# Substitutions at the interface between an antibody Fv and HxlR

The target was the HTH-type transcriptional activator HxlR from Bacillota.

Target sequence: MGQRKESDNIRCPLEYGLKIFGSRWNARIICVLSAKEVLRYSELRKQIGNITDAVLAASLKSLIESEIVVRKSYDEVPPRVEYSLSEKGASVVPIIQSICKWSGIFYKL

Starting Fv, with each chain numbered sequentially: VH: DVQLQESGPSLVKPSQTLSLTCSVTGDPIRVNSWSWIRKFPGNRLEYMGFVSERGRTYYNPSLKSRISITRDTSKNQYYLDLNSVTTEDTATYYCANGRQTYWGQGTLVTVSA VL: DIVLTQSPATLSVTPGNSVSLSCRASQSIGLYLHWYQQKSHESPRLLIKYAEIRASGIPSRFSGSGSGTDFTLSINSVETEDFGMYFCQQKTYSSSTFGGGTKLEIK

Here is the predicted structure of the unmutated complex.
Amino acid sequence: MGQRKESDNIRCPLEYGLKIFGSRWNARIICVLSAKEVLRYSELRKQIGNITDAVLAASLKSLIESEIVVRKSYDEVPPRVEYSLSEKGASVVPIIQSICKWSGIFYKL
Amino acid sequence: DVQLQESGPSLVKPSQTLSLTCSVTGDPIRVNSWSWIRKFPGNRLEYMGFVSERGRTYYNPSLKSRISITRDTSKNQYYLDLNSVTTEDTATYYCANGRQTYWGQGTLVTVSA
Amino acid sequence: DIVLTQSPATLSVTPGNSVSLSCRASQSIGLYLHWYQQKSHESPRLLIKYAEIRASGIPSRFSGSGSGTDFTLSINSVETEDFGMYFCQQKTYSSSTFGGGTKLEIK
Repeated sequence: MGQRKESDNIRCPLEYGLKIFGSRWNARIICVLSAKEVLRYSELRKQIGNITDAVLAASLKSLIESEIVVRKSYDEVPPRVEYSLSEKGASVVPIIQSICKWSGIFYKL
Repeated sequence: DVQLQESGPSLVKPSQTLSLTCSVTGDPIRVNSWSWIRKFPGNRLEYMGFVSERGRTYYNPSLKSRISITRDTSKNQYYLDLNSVTTEDTATYYCANGRQTYWGQGTLVTVSA
Repeated sequence: DIVLTQSPATLSVTPGNSVSLSCRASQSIGLYLHWYQQKSHESPRLLIKYAEIRASGIPSRFSGSGSGTDFTLSINSVETEDFGMYFCQQKTYSSSTFGGGTKLEIK
């Protein structure tokens, strides 16, 4: 009687990763910024498309807090604000590419 | 529009500290990541380390006891300090952004007695 | 450390022909491989990021492929401006090594 049960081993880094790109909006923001490099808010919203300002603002706030997105503000009136990926954010791109490759086997437009 | 320029001594004596400056124009240093890379005689490249957007540093383990990368956001500059140099540290030193899409022209530093 | 082995060390080609350059990693690095060109007296220039994505402004004759341990840079219809050194780099975030390079020269 020496066998242990593996009943509660749920702690893994996956939960952190899902916080970052488990939202379709977060993943889409990362993809757009990877492709376009630097965008203003209105350009980013246009590239994503069907997203409300409330959802985009909340997603950007979350990605900035996680150090995935960098917000650059320039001294102008009104201030010009640009968004880009951080080095940490850029490192997520191959993960998203792998998801797209796997999904492409099964999903057809 | 982003430009990087290395500056510092071209000759350093063994056992001294090699200190280089990278001056950045066209982008604020405080919101980007920045790296140092060197190229040895014989075309071997070595990644030395970088400083993150929030000022956290990451170093090549082979240099960890000797290297320091710092920045001064008010001057829009970041720096390399390499302690206790030997002739094997003779190389062309490059500054680059974290994505390595913008590079300085490089500066040759010779370590010689 | 992860060792990147580039082959061949030197590749002679007549302009207009196509070539492939190899980079092999000592262990799997997924898609975290990048390709650079360096001409004499110039700084390195990023060509391909994450194995297959061309960097901004890079001509379409450059392409990358591979994953895991075996990677290829392909140059279709080599132009005279393409001669020089080519390096691969593995980099995820903070840890990185470079390959020893391949010299592309005129035949």

Nothing was tested at the bench; all structures and effects on binding were computed predictions.

## Round 1: heavy R54T and G98N

Following heavy R54T and G98N, the predicted complex was far less stable than with the starting design, which remained the parent. Heavy R54 had formed a salt bridge with target E67 and a hydrogen bond to the backbone of target I64, while heavy G98 grazed target E87. The variant could not be placed reliably, but threonine lacks arginine's reach and charge.

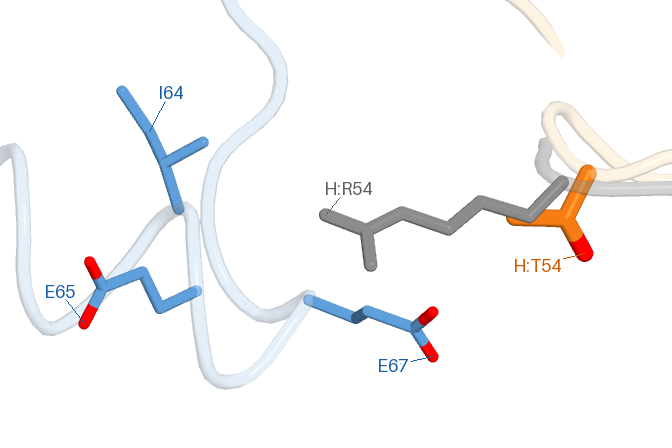
Heavy R54T near target I64, E65 and E67, with the old side chain gray, the new one orange and target residues blue. These views use one predicted model apiece and draw its polar contacts as dashes; the text follows the consensus of the predictions, so the two can differ.

## Round 2: light Y32R and S56T

Relative to the parent, light Y32R and S56T weakened the modelled association. Arginine kept the tyrosine's contact with target P94 but lost its packing and backbone hydrogen bond at target S91. Light T56 only brushed the target, making the missing aromatic ring the likelier cause.

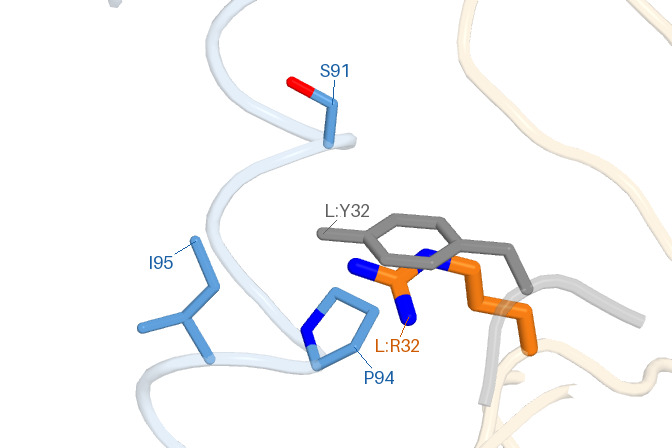
Light Y32R near target S91, P94 and I95.

## Round 3: heavy N32G and R99N

Heavy N32G and R99N produced much weaker predicted binding. Heavy N32 had hydrogen-bonded to target K72, and heavy R99 to the backbone of target L85. No dependable structure emerged, although shortening both side chains plausibly broke these bonds.

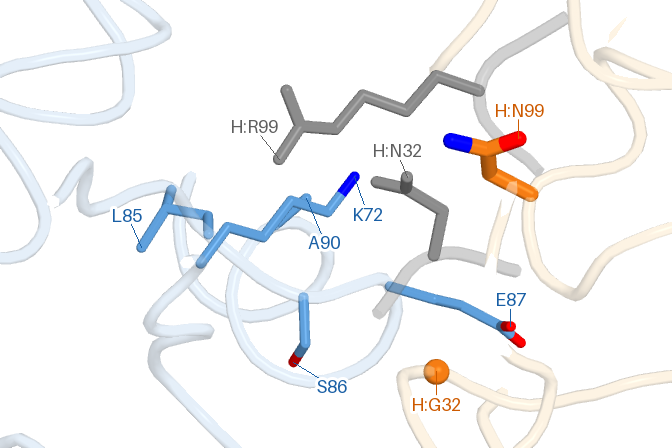
Heavy R99N and N32G near target K72, L85, S86, E87 and A90.

## Round 4: heavy N32Y and light Y93K

The heavy N32Y and light Y93K substitutions sharply reduced predicted affinity. The binding geometry was uncertain. Tyrosine may have been too bulky to replace asparagine beside target K72, and lysine brought a positive charge where light Y93 had lain against target E87 and K88.

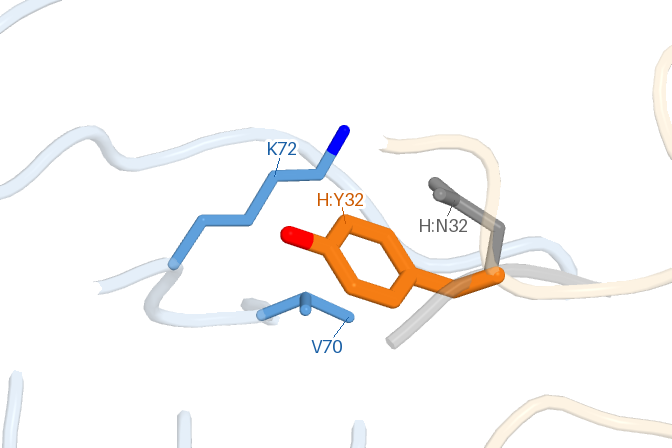
Heavy N32Y, overlaid on the parent's pose, near target V70 and K72.

## Round 5: light Y32W and Y50D

The complex bearing light Y32W and Y50D was predicted to be far looser than the parent's. Both tyrosines had rested on target P94 and hydrogen-bonded to the helix backbone, at S91 and A90 respectively. The new contacts could not be established, but aspartate is probably a poor partner for a nonpolar proline ring.

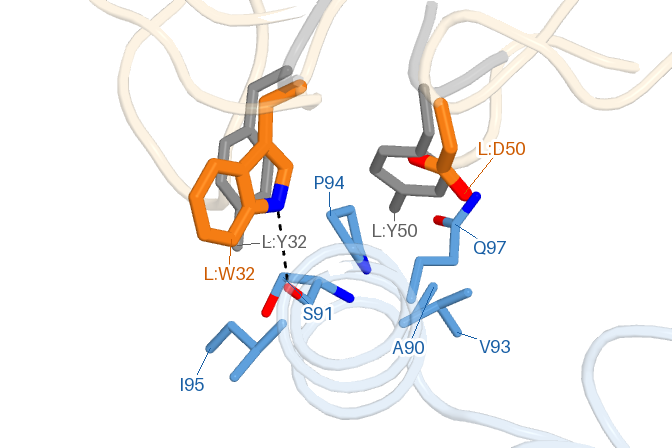
Light Y32W and Y50D near target A90, S91, P94 and Q97.

## Round 6: heavy D27Q and light I53N

Following heavy D27Q and light I53N, the modelled complex was less stable. Neutral glutamine gave up the salt bridge to target K72, and heavy N32 also lost its bond to that lysine. Light N53 exchanged packing against target Q97 for a hydrogen bond, which apparently did not compensate.

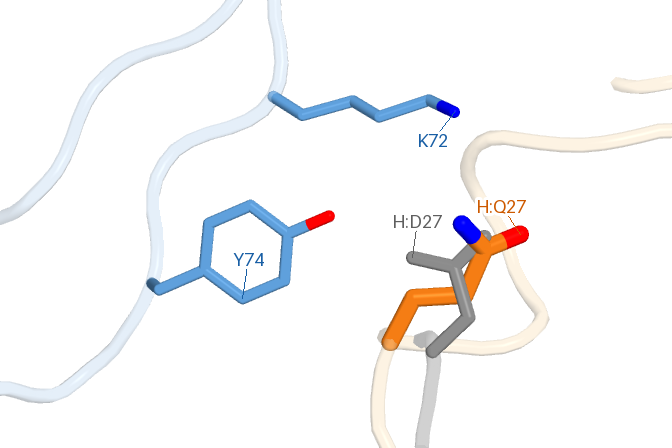
Heavy D27Q near target K72 and Y74.

## Round 7: heavy V31A and G98P

Compared with the parent, heavy V31A and G98P weakened the predicted association. Alanine still touched target K72 but no longer reached V70. Proline made fuller contact with target E87, yet neighbouring heavy R99 lost its backbone hydrogen bond to that residue, suggesting that the loop needed glycine's flexibility.

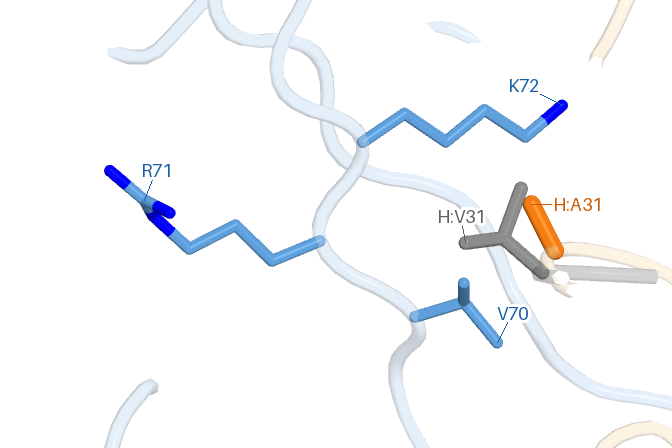
Heavy V31A near target V70, R71 and K72.

## Round 8: heavy R99K and light S56G

Heavy R99K and light S56G left predicted binding essentially unaltered. Lysine preserved the hydrogen bonds to target L85 and E87, though not the packing on L85, and glycine lost a marginal contact with target E37. The hydrogen bonds therefore seemed the more important interactions. Neither substitution was carried forward.

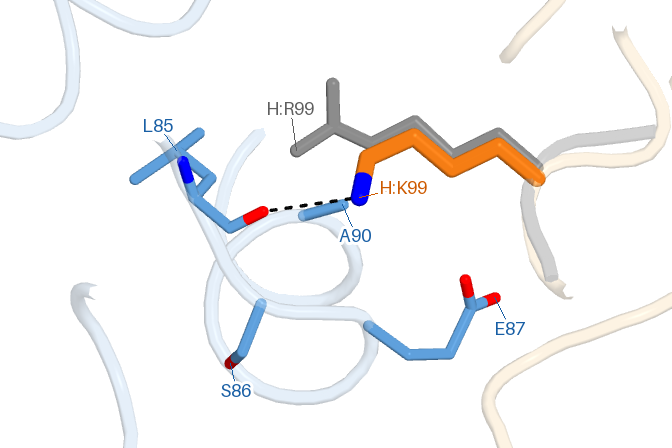
Heavy R99K near target L85, S86, E87 and A90.

## Round 9: heavy R30L and light K91Y

The heavy R30L and light K91Y substitutions reduced computed affinity. Tyrosine replaced the salt bridge to target E87 with packing and a hydrogen bond. Heavy R30 had only skimmed target S73, whereas leucine settled against target V38, and heavy D27, V31 and N32 lost their contacts with target K72. The new packing apparently could not repay the lost charge pairs.

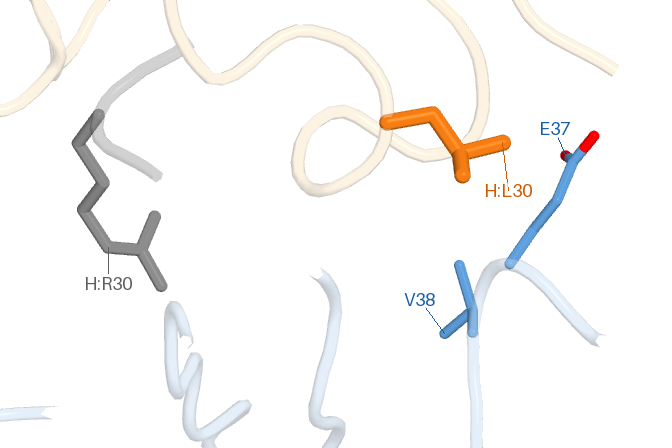
Heavy R30L near target E37 and V38, with the parent overlaid on the new pose.

## Round 10: heavy R54M and light Y93L

With heavy R54M and light Y93L, the complex was expected to be looser than the parent's. Methionine still lay against target E67 but formed neither the salt bridge nor the hydrogen bond to target I64. Leucine retained contact with target E87 but not K88. Either loss could have been responsible.

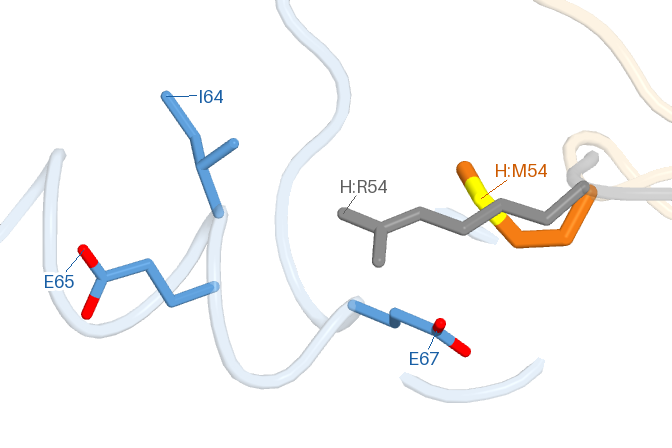
Heavy R54M near target I64, E65 and E67.

## Round 11: heavy V31D and light Y50W

Following heavy V31D and light Y50W, the predicted complex was more stable. Tryptophan gave up tyrosine's hydrogen bond to target A90 but spread across A90, V93 and P94, while its backbone bonded to target Q97. The larger ring probably suited this nonpolar helical face. Heavy D31 packed on target V70 and K72 as valine had, although heavy D27 lost its salt bridge. Both substitutions entered the parent.

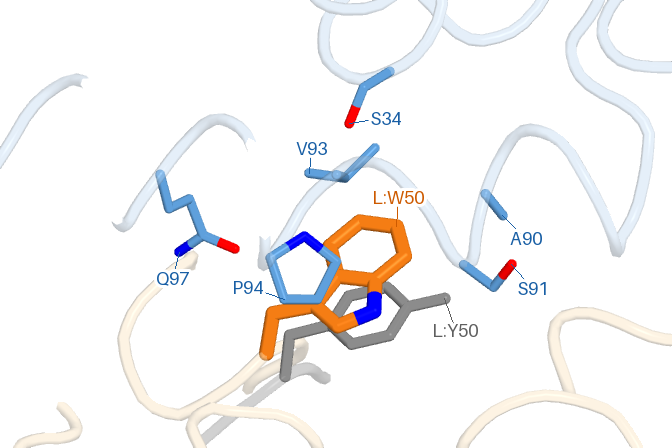
Light Y50W near target A90, V93, P94 and Q97.

## Round 12: heavy N32W and light W50Y

Relative to the new parent, heavy N32W and light W50Y weakened the computed association. Heavy W32 traded the hydrogen bond to target K72 for packing against V38, K72 and S84. The restored light Y50 regained its bond to target A90 but lost the packing there and the bond to target Q97. This fitted a preference for tryptophan at light 50 without isolating it.

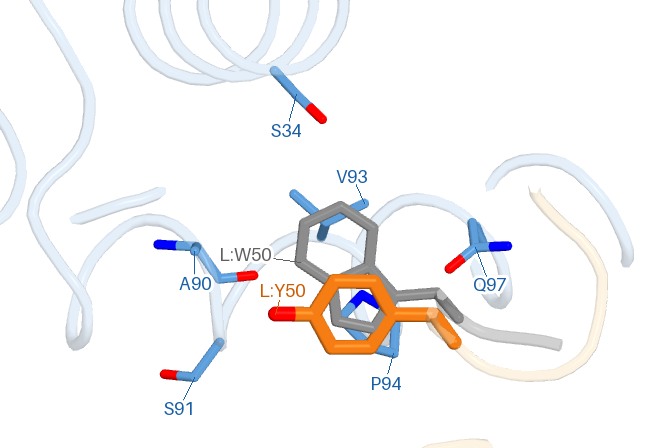
Light W50Y near target A90, V93, P94 and Q97.

## Round 13: heavy P28I and R99H

Heavy P28I and R99H produced tighter predicted binding. In this parent, heavy R99 had formed a salt bridge with target E87; histidine instead packed against that glutamate and hydrogen-bonded to it through both side chain and backbone, while keeping the bond to target L85. Isoleucine touched target Y74 as proline had, and heavy D27 recovered its salt bridge to target K72. Either loop may have supplied the gain, and both substitutions were kept.

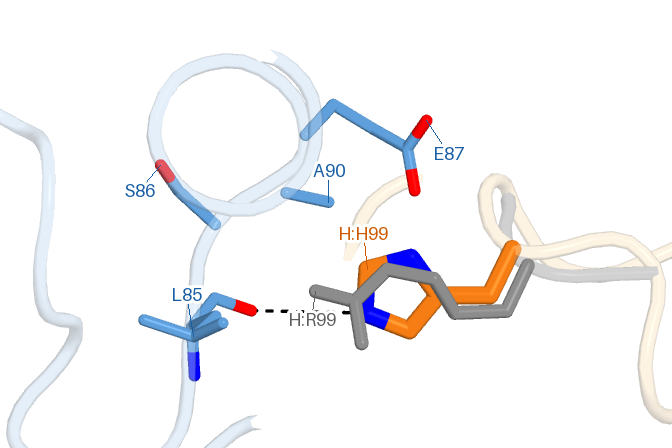
Heavy R99H near target L85, S86, E87 and A90.

## Round 14: heavy D27E, E53V, R56K and G98T

Together, heavy D27E, E53V, R56K and G98T greatly reduced predicted affinity. Heavy D27 had engaged target K72 and Y74, and heavy E53 the backbone of target E87, whereas heavy R56 had no consistent contact. Valine's side chain cannot hydrogen-bond, and threonine may have crowded the glycine site, but without a trustworthy structure the cause remained open.

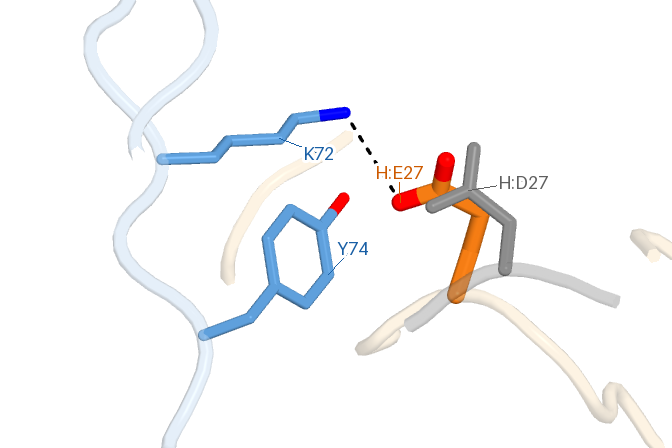
Heavy D27E near target K72 and Y74.

## Round 15: heavy N32S and S33A, light I53L and S56K

The complex bearing heavy N32S and S33A with light I53L and S56K was predicted to be tighter than the parent's. Heavy S32 preserved the hydrogen bond to target K72, and light L53 the packing on target Q97. Heavy A33 and light K56 turned glancing contacts into packing against target E87 and E37 respectively, the latter perhaps aided by opposite charges. Heavy I28 gained contact with target K72 as heavy D31 withdrew. All four were adopted, their individual contributions unresolved.

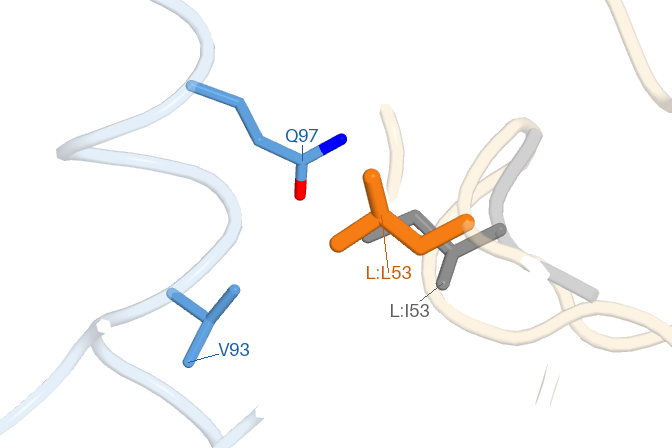
Light I53L near target V93 and Q97.

## Round 16: heavy E53S and light W50Q

Following heavy E53S and light W50Q, the modelled complex was far less stable, and the parent was retained. No reliable arrangement was found. Serine was probably too short to reproduce glutamate's contacts with target S86 and E87, and glutamine lacked the broad ring that had covered the target helix.

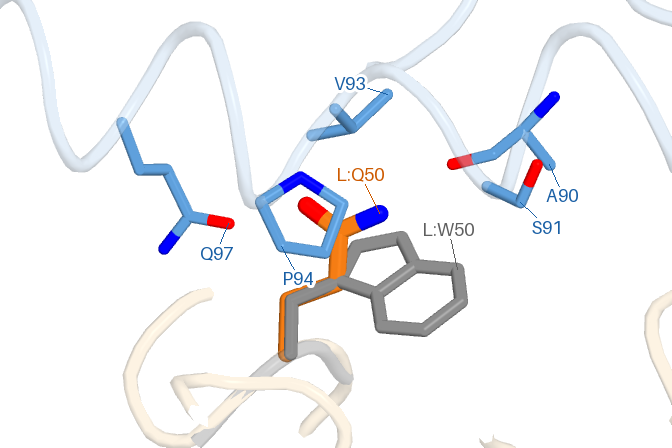
Light W50Q, overlaid on the parent's pose, near target A90, S91, V93, P94 and Q97.

## The final design and the preferences of HxlR

The best design arose in round 15 and was predicted to bind far better than the starting Fv, with a confidently modelled interface. It carried heavy P28I, V31D, N32S, S33A and R99H, and light Y50W, I53L and S56K.

Final sequence: VH: DVQLQESGPSLVKPSQTLSLTCSVTGDIIRDSAWSWIRKFPGNRLEYMGFVSERGRTYYNPSLKSRISITRDTSKNQYYLDLNSVTTEDTATYYCANGHQTYWGQGTLVTVSA VL: DIVLTQSPATLSVTPGNSVSLSCRASQSIGLYLHWYQQKSHESPRLLIKWAELRAKGIPSRFSGSGSGTDFTLSINSVETEDFGMYFCQQKTYSSSTFGGGTKLEIK

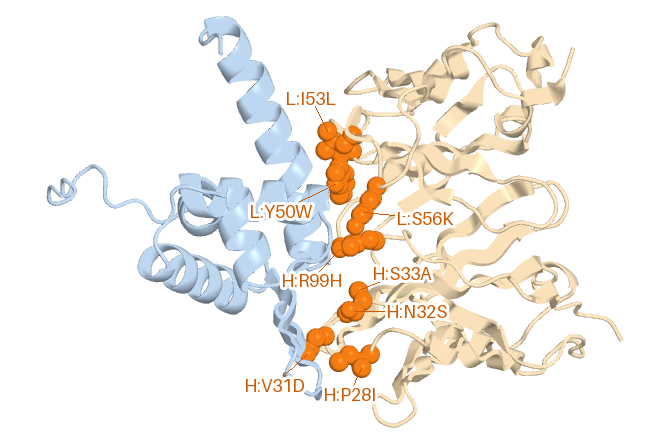
The final complex, with the target pale blue, the binder pale orange and side chains differing from the start as orange spheres.

Because substitutions were always combined, preferences at single positions remained inferences. Along the target helix from A90 to K101, the predictions favored tyrosine at light 32, tryptophan at light 50 and an aliphatic residue at light 53, with light E52 pairing with target K101. Around target L85 to K88, they favored a hydrogen-bond donor of sufficient reach at heavy 99, histidine in the best design, supported by light K91, light Y93 and heavy E53. Target K72 was best served by heavy D27 and a small polar residue at heavy 32, and target E67 by the long, positive heavy R54.

The predictions disfavored designs that removed the charge at heavy 27, heavy 54 or light 91, replaced heavy G98, put glycine or a bulky aromatic at heavy 32, or exchanged the ring at light 50 for a smaller polar side chain.